Q: The target is a tetratricopeptide repeat-containing protein from Archangiaceae: MRGRQRRTLDDLLREADLRENDGIFLRATALWKWALWLEPKRTELHERLASTYERMDLRIEAREHLRKAASHYTILGDVDRLVRTMERLQVLSPGK

The starting binder is an antibody Fv, numbered sequentially along each chain: VH: QVQLKQSDAELVKPGASVKISCKASGYDIARQNIHWVKQKPEQGLDWIGYIIAVLDMIKYNEKFKDKVTLTADKSSSTASMHLNSLTSEDSAVYFCKRTEPYGDYWGQGTTLTVSS VL: DILMTQSHKFMSTSVGDRVSITCKASQDVSDYVAWYQQKPGRSPKVLIYSASNRATGVPDRFTGSGSGTDFTLTISNVQSEDLTDYFCQQNYTGKLTFGVGTKLELK

The predicted pose of the binder on its target:
């Protein structure tokens, strides 16, 4: 039986990387979300989630996380990351 | 090091238009999130809007959208705010500012006086 | 629009004291709040961003706290150069609104 565990952010990120590299995508997304719940300002984790959802062919979910990242980068004034994020959103957009 | 230098104080007549500029040194102005802010003497600060020129992203405070046009010019590394149909209510100090993750930078301010 | 309310326009203090300046948001803004210092005739200077993080070069005596709707700037060991204006700013949606400011004066 698993008791209550306190996990550091670093532990969650390390395990999430391992699960993603192993192709266990649902677990990787759960761990990325747990890390975001602990530190909501870690905007790069939205990008990691988007990449993982993209590998799962879940384009709606990927776009939603990229929109969250874009909103955060706009507020932060991180225009270089914002430009990259908007480019990724364009790639994931439905055909016009 | 990034610095924001604003154009000199302006004295203009009611009904005229004016352009207040903000020049960035050490960085491409088009790749910055440039905000504009109005401050009247002994009053609070009013946010006017922002521009991120490389993305053609411009957002205005609804209060100012018919008064103000924001632009940026890559070749001169200058962001500009155009104010039209000036009245005495437009007399204020106007600031440009940018935000970075670890702090922000403000221009020195440009005083606009609208007087008949 | 999100209103930022500073309840005290003026506060009196003495050099060496501890003073707390408060700011209330009209809705939950998480921790997207900054605190600024402004001296007469000067542009604002950021002291605190993200509610509690000191900006580069800001002395330890300035601390920020709060989340949601209630925010506090605390100045410990007040210095004479601290006797000036302070205001809060929210950036919850990228649209900025500012408190009207609190002027810190010598008692």
């Amino acid at each position: 039986m698993r008791g209550r565990q306190r996990r550091t952010l670093d532990d969650l990120l390390r395990e999430a990387d391992l699960r993603e590299n192993d192709g266990i995508f649902l677990r990787a997304t759960a761990l990325w979300k747990w890390a975001l719940w602990l530190e909501p300002k870690r905007t790069e984790l939205h990008e990691r989630l988007a990449s993982t959802y993209e590998r799962m062919d879940l384009r709606i979910e990927a776009r939603e996380h990229l929109r969250k990242a874009a909103s955060h980068y706009t507020i932060l004034g991180d225009v270089d990351r914002l430009v990259r994020t908007m480019e990724r959103l364009q790639v994931l957009s439905p055909g016009k | 090091q990034v610095q924001l230098k604003q154009s000199d104080a302006e004295l203009v007549k009611p009904g005229a238009s004016v352009k207040i500029s903000c020049k960035a040194s050490g960085y491409d102005i088009a790749r910055q999130n440039i905000h504009w802010v109005k401050q009247k003497p002994e009053q609070g600060l009013d946010w006017i809007g922002y521009i991120i020129a490389v993305l053609d992203m411009i957002k205005y405070n609804e209060k100012f959208k018919d008064k103000v046009t924001l632009t940026a010019d890559k070749s001169s590394s200058t962001a500009s705010m155009h104010l039209n149909s000036l009245t005495s209510e437009d007399s204020a100090v106007y600031f440009c500012k940018r935000t970075e993750p670890y702090g922000d930078y403000w221009g020195q301010g440009t005083t606009l006086t609208v007087s008949s | 629009d999100i209103l930022m309310t500073q309840s005290h326009k003026f506060m009196s203090t003495s050099v060496g004291d501890r003073v707390s300046i408060t700011c209330k948001a009209s809705q939950d803004v998480s921790d997207y709040v900054a605190w600024y210092q402004q001296k007469p005739g000067r542009s604002p200077k950021v002291l605190i961003y993200s509610a509690s993080n000191r900006a580069t070069g800001v002395p330890d005596r300035f601390t920020g706290s709060g989340s949601g709707t209630d925010f506090t700037l605390t100045i410990s060991n007040v210095q004479s150069e601290d006797l000036t204006d302070y205001f809060c700013q929210q950036n919850y949606t990228g649209k900025l609104t500012f408190g009207v400011g609190t002027k810190l004066e010598l008692k």

Where do they meet?

A: Mainly along target residues His72 to Met86, plus Lys41. Heavy Ile52 and Leu55 cover a hydrophobic patch of target Val79, Leu82, Val83 and Met86. Heavy Arg31 pairs with target Asp80, and light Asp31 with target Lys41. Nothing here is assayed; structures and binding effects alike are model predictions.

Q: Would heavy Y50T with heavy P101S leave binding unaffected?

A: No, predicted binding drops. In the parent, the best design so far, heavy Tyr50 rests against target Thr74 and heavy Pro101 grazes target Leu76. The mutant cannot be placed reliably, so lost aromatic packing or a looser loop is only a guess.

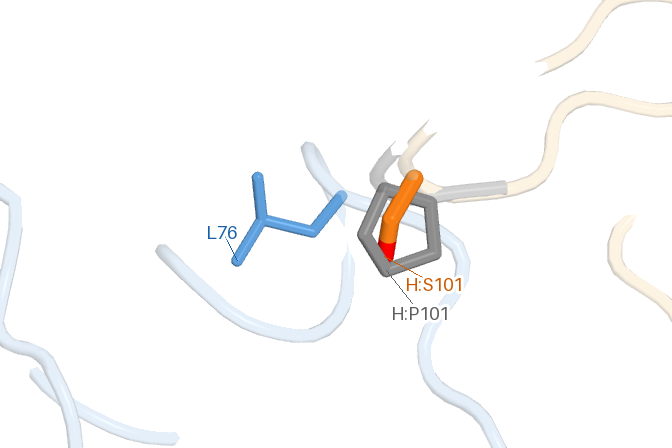
Heavy P101S beside target Leu76, with the old side chain gray, the new one orange and target residues blue. The close-ups each come from a single predicted structure, whose polar contacts are dashed; the text goes by what most predictions agree on, which may be fewer bonds.

Q: How do heavy P101G and light T93N alter recognition?

A: Predicted recognition is essentially unchanged, so the parent stays. Heavy Gly101 gains a backbone-to-backbone hydrogen bond with target Leu76. However, light Asn93 loses threonine's faint touch on target Ile75, and light Asn91 stops packing there. These effects may cancel.

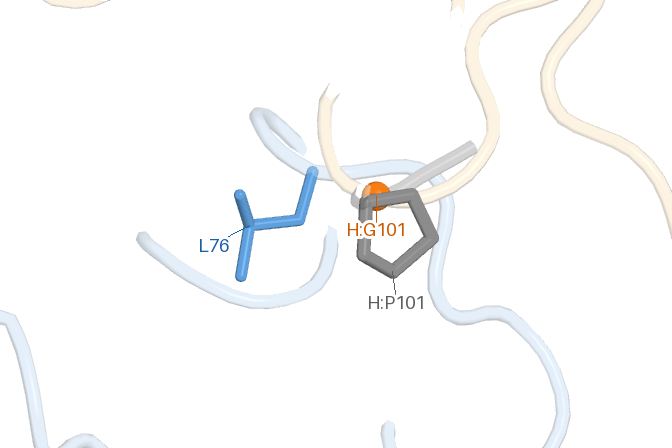
Heavy P101G with target Leu76.

Q: Suppose heavy T99D and light D31S are present. Is the binder poorer?

A: Yes, it is predicted to be poorer, with no dependable pose. Heavy Thr99 skims target Ile75, Leu76 and Gly77, an uncharged stretch that probably suits aspartate badly. Serine also cannot keep light Asp31's salt bridge to target Lys41. Either mutation could be responsible.

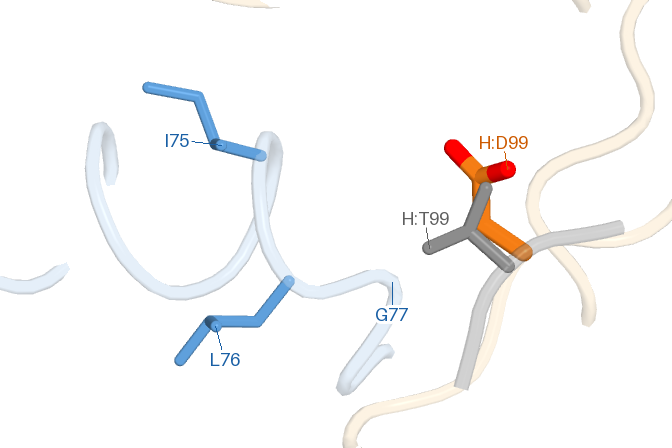
Heavy T99D with target Ile75, Leu76 and Gly77.

Q: Tell me whether heavy Y27T with light Y92P affects binding.

A: It doesn't appear to in the predictions. Heavy position 27 makes no lasting contact either way, and light Pro92 brushes target Ile75 as tyrosine does. Light Ser50's hydrogen bond to target Lys41 and light Asn91's packing on Ile75 disappear at little apparent cost. The parent stays.

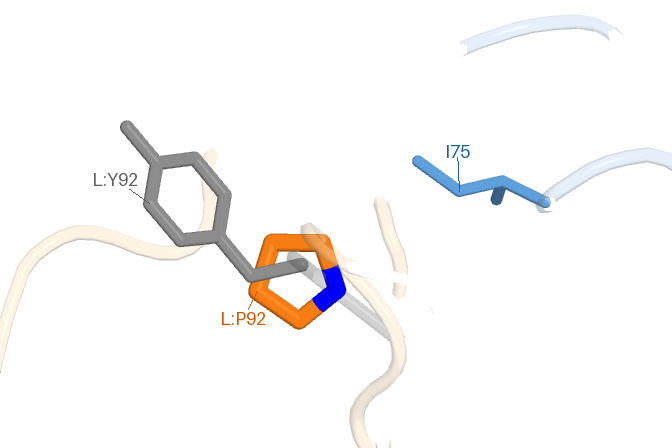
Light Y92P with target Ile75.

Q: Is binding better after light N91M, or not?

A: Not better; predicted binding is about the same, and the mutation is left behind. Methionine packs against target Ile75 as asparagine does but loses the hydrogen bond to its backbone, suggesting that a hydrophobic contact can suffice here.

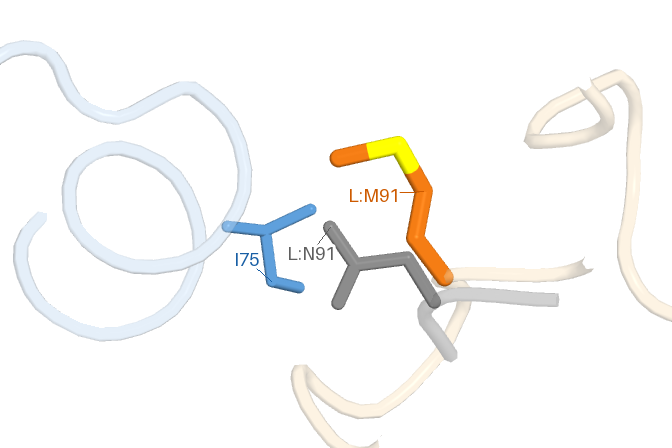
Light N91M with target Ile75.

Q: Is it true that heavy T99D with light N91S leaves binding unaffected?

A: No, computed binding falls, and the pose is uncertain. Serine may be too short to keep light Asn91's contacts with target Ile75. Both mutants carrying heavy Asp99 fare worse, which casts suspicion on that charge without isolating it.

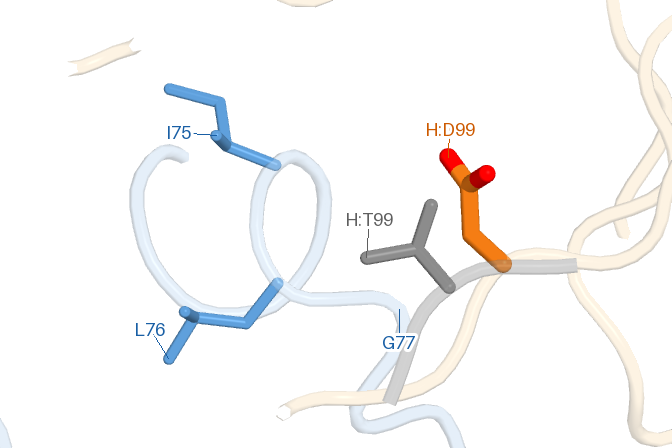
Heavy T99D beside target Ile75, Leu76 and Gly77.

Q: What do heavy E100V and light K95R do to recognition?

A: Predicted recognition improves, and this mutant becomes the parent. Heavy Glu100 grazes target Leu76, while valine grazes both Leu76 and Gly77. Light position 95 has no steady contact before or after. Removing a charge beside leucine may help, but such faint contacts explain little.

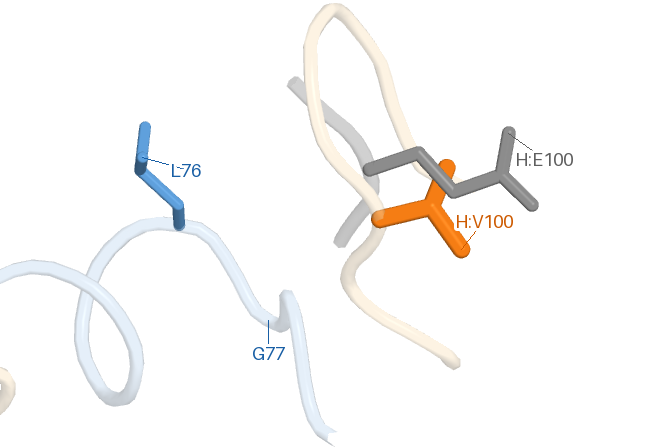
Heavy E100V with target Leu76 and Gly77.

Q: Suppose light S30D is added. Does the binder become poorer?

A: No, it is predicted to be about as good, and the parent stays. Light Ser30 has no steady partner, whereas aspartate forms a salt bridge with target Lys41. That gain may be offset as light Ser50 loses its hydrogen bond to Lys41 and heavy Met57 leaves target Leu82.

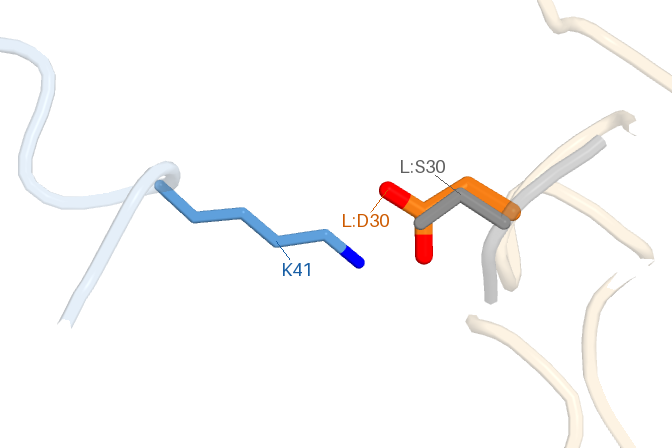
Light S30D with target Lys41.

Q: Do heavy P101I and light D31R affect binding?

A: They seem to: modelled binding weakens greatly. Heavy Ile101 lies against target Asp78, as proline does in this parent. The likelier culprit is light Arg31, which replaces a salt bridge with a positive charge beside positive target Lys41. Light Tyr32 and Ser50 also lose hold of that lysine.

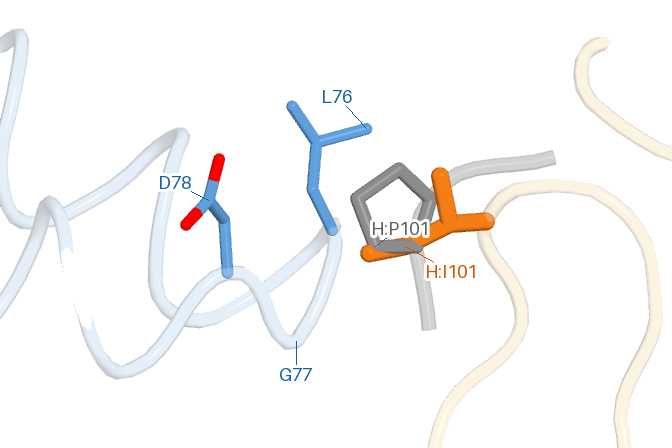
Heavy P101I with target Leu76, Gly77 and Asp78.

Q: Is binding better after heavy V100F and light G94H?

A: No, it is predicted to be worse. Heavy Phe100, like valine, only skims target Leu76 and Gly77, though heavy Thr99 now packs against both. Light His94 presses on target Thr74 and Ile75, where glycine hardly reaches Ile75. But heavy Met57 leaves target Leu82, and light Asn91 loses its hydrogen bond. The added bulk may shift the fit.

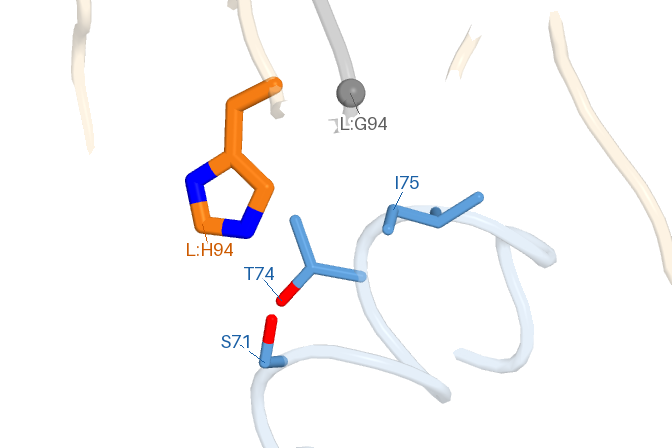
Light G94H with target Ser71, Thr74 and Ile75.

Q: Would heavy I52F with heavy L55I leave binding as it is?

A: No, predicted binding drops sharply, and no trustworthy pose emerges. In the parent, heavy Ile52 meets target Val79, and heavy Leu55 spans target Leu82, Val83 and Met86. Both replacements are hydrophobic too, so size and branching probably matter on this helix.

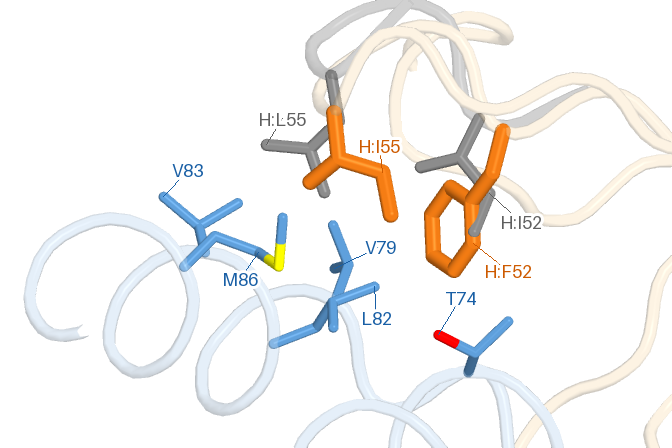
Heavy L55I and I52F with target Thr74, Val79, Leu82, Val83 and Met86.

Q: How does recognition change with heavy L55Y and light Y32W?

A: Predicted recognition becomes far worse. Heavy Tyr55 keeps target Val83 and Met86 but loses Leu82. Light Trp32 keeps target Lys41 and Ile75 and adds Leu76, but gives up tyrosine's packing and hydrogen bond with target His72. Either larger side chain may fit poorly.

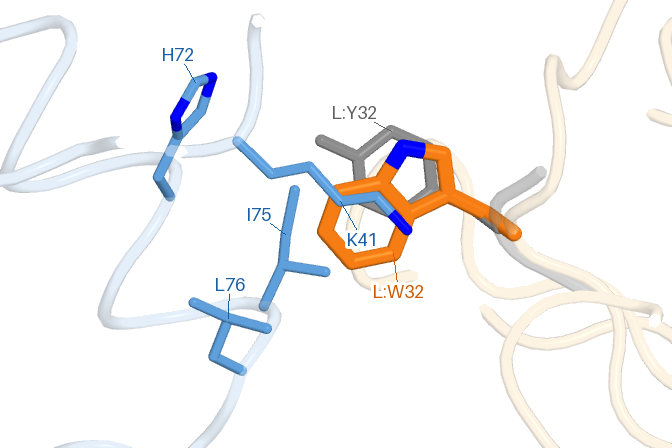
Light Y32W with target Lys41, His72, Ile75 and Leu76.

Q: Suppose heavy T99Q is present. Is this a poorer binder?

A: No, it is predicted to be better, and becomes the parent. Glutamine grazes target Ile75, Leu76 and Gly77 just as threonine does, so the contacts don't explain the gain. Its longer, neutral side chain may suit the nearby backbone.

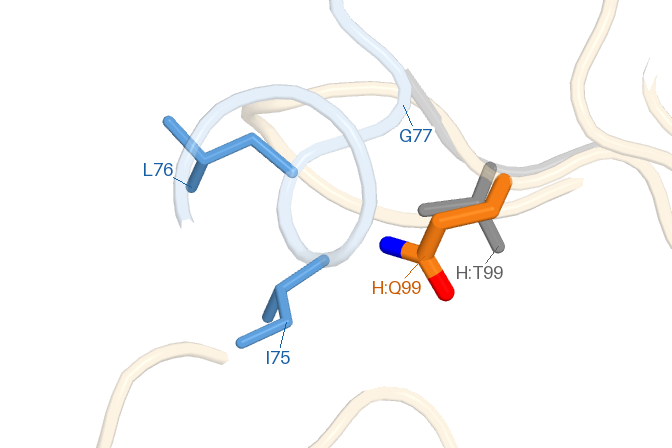
Heavy T99Q with target Ile75, Leu76 and Gly77.

Q: Tell me whether heavy R31Y with heavy N33W affects binding.

A: It seems to: computed binding weakens greatly, and the pose changes. Heavy Arg31's salt bridge to target Asp80 goes, as does heavy Asn33's hydrogen bond to the target Thr74 backbone. The tyrosine instead meets target Leu89 and Gln90, and the tryptophan Thr74 and Leu82. Lost charge pairing or extra bulk may displace the binder.

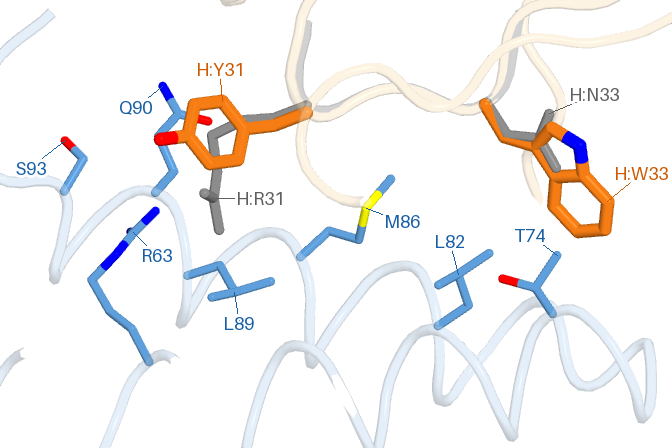
Heavy R31Y and N33W, the old binder laid onto the new pose, with target residues including Thr74, Leu82, Leu89 and Gln90.

Q: Is binding better after heavy N33M and light S30D, or not?

A: Better, the predictions say, and both mutations are kept. Heavy Met33 trades the backbone hydrogen bond for packing on target Thr74, and light Asp30 gains a salt bridge to target Lys41. Heavy Gln99 now hydrogen-bonds to the target Ile75 backbone and rests on Gly77. Heavy Tyr50, heavy Pro101 and light Asp31 lose packing on target Thr74, Leu76 and Lys41, respectively. Since S30D alone changes little in an earlier parent, methionine or the combination with Gln99 may be responsible.

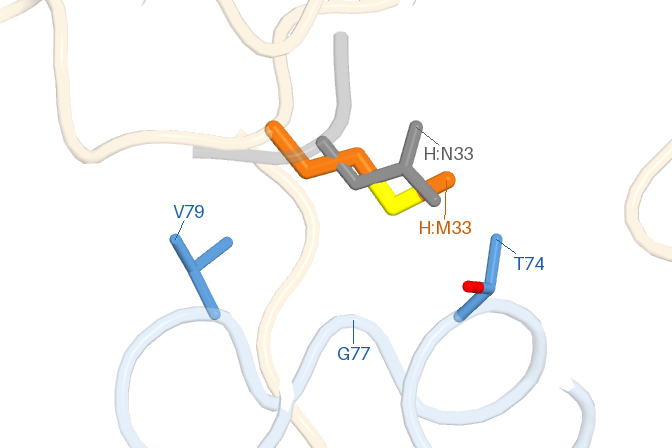
Heavy N33M with target Thr74, Gly77 and Val79.

Q: Which design comes out best?

A: The one carrying heavy N33M, T99Q and E100V with light S30D and K95R. It is predicted to bind far better than the start, with a confidently modelled interface: VH: QVQLKQSDAELVKPGASVKISCKASGYDIARQMIHWVKQKPEQGLDWIGYIIAVLDMIKYNEKFKDKVTLTADKSSSTASMHLNSLTSEDSAVYFCKRQVPYGDYWGQGTTLTVSS VL: DILMTQSHKFMSTSVGDRVSITCKASQDVDDYVAWYQQKPGRSPKVLIYSASNRATGVPDRFTGSGSGTDFTLTISNVQSEDLTDYFCQQNYTGRLTFGVGTKLELK

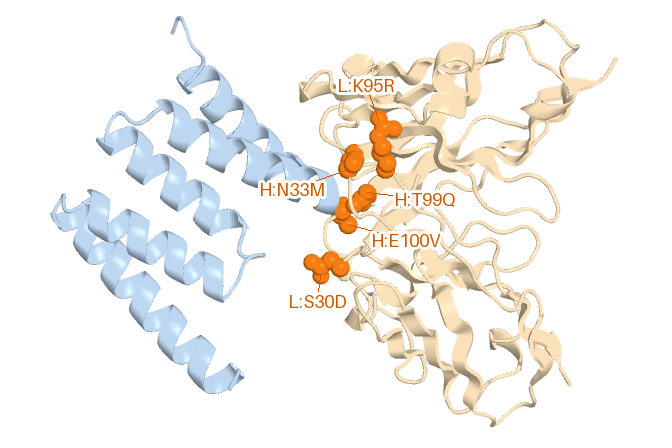
The whole final complex, with the target pale blue, the binder pale orange and side chains that differ from the start as orange spheres.

Q: What does this target want from a binder?

A: The predictions favor aliphatic side chains on target Val79, Leu82, Val83 and Met86, supplied by heavy Ile52, Leu55 and Met57. They also favor complementary charges: heavy Arg31 for target Asp80, and light Asp30 and Asp31 for target Lys41.

From target His72 to Asp78, they favor uncharged partners. Heavy Met33 and Pro101 provide packing, with heavy Val100 alongside. The amides of heavy Gln99 and light Asn91 bond to the target Ile75 backbone, though methionine is tolerated at light 91. Light Tyr32 bonds to target His72 while covering Lys41 and Ile75.

They argue against positive charge near target Lys41, aspartate at heavy 99, reshaping heavy 52 and 55, and bulkier rings at heavy 31, 33 and 100 or light 32 and 94. Those warnings all come from paired mutations, so individual blame remains an inference.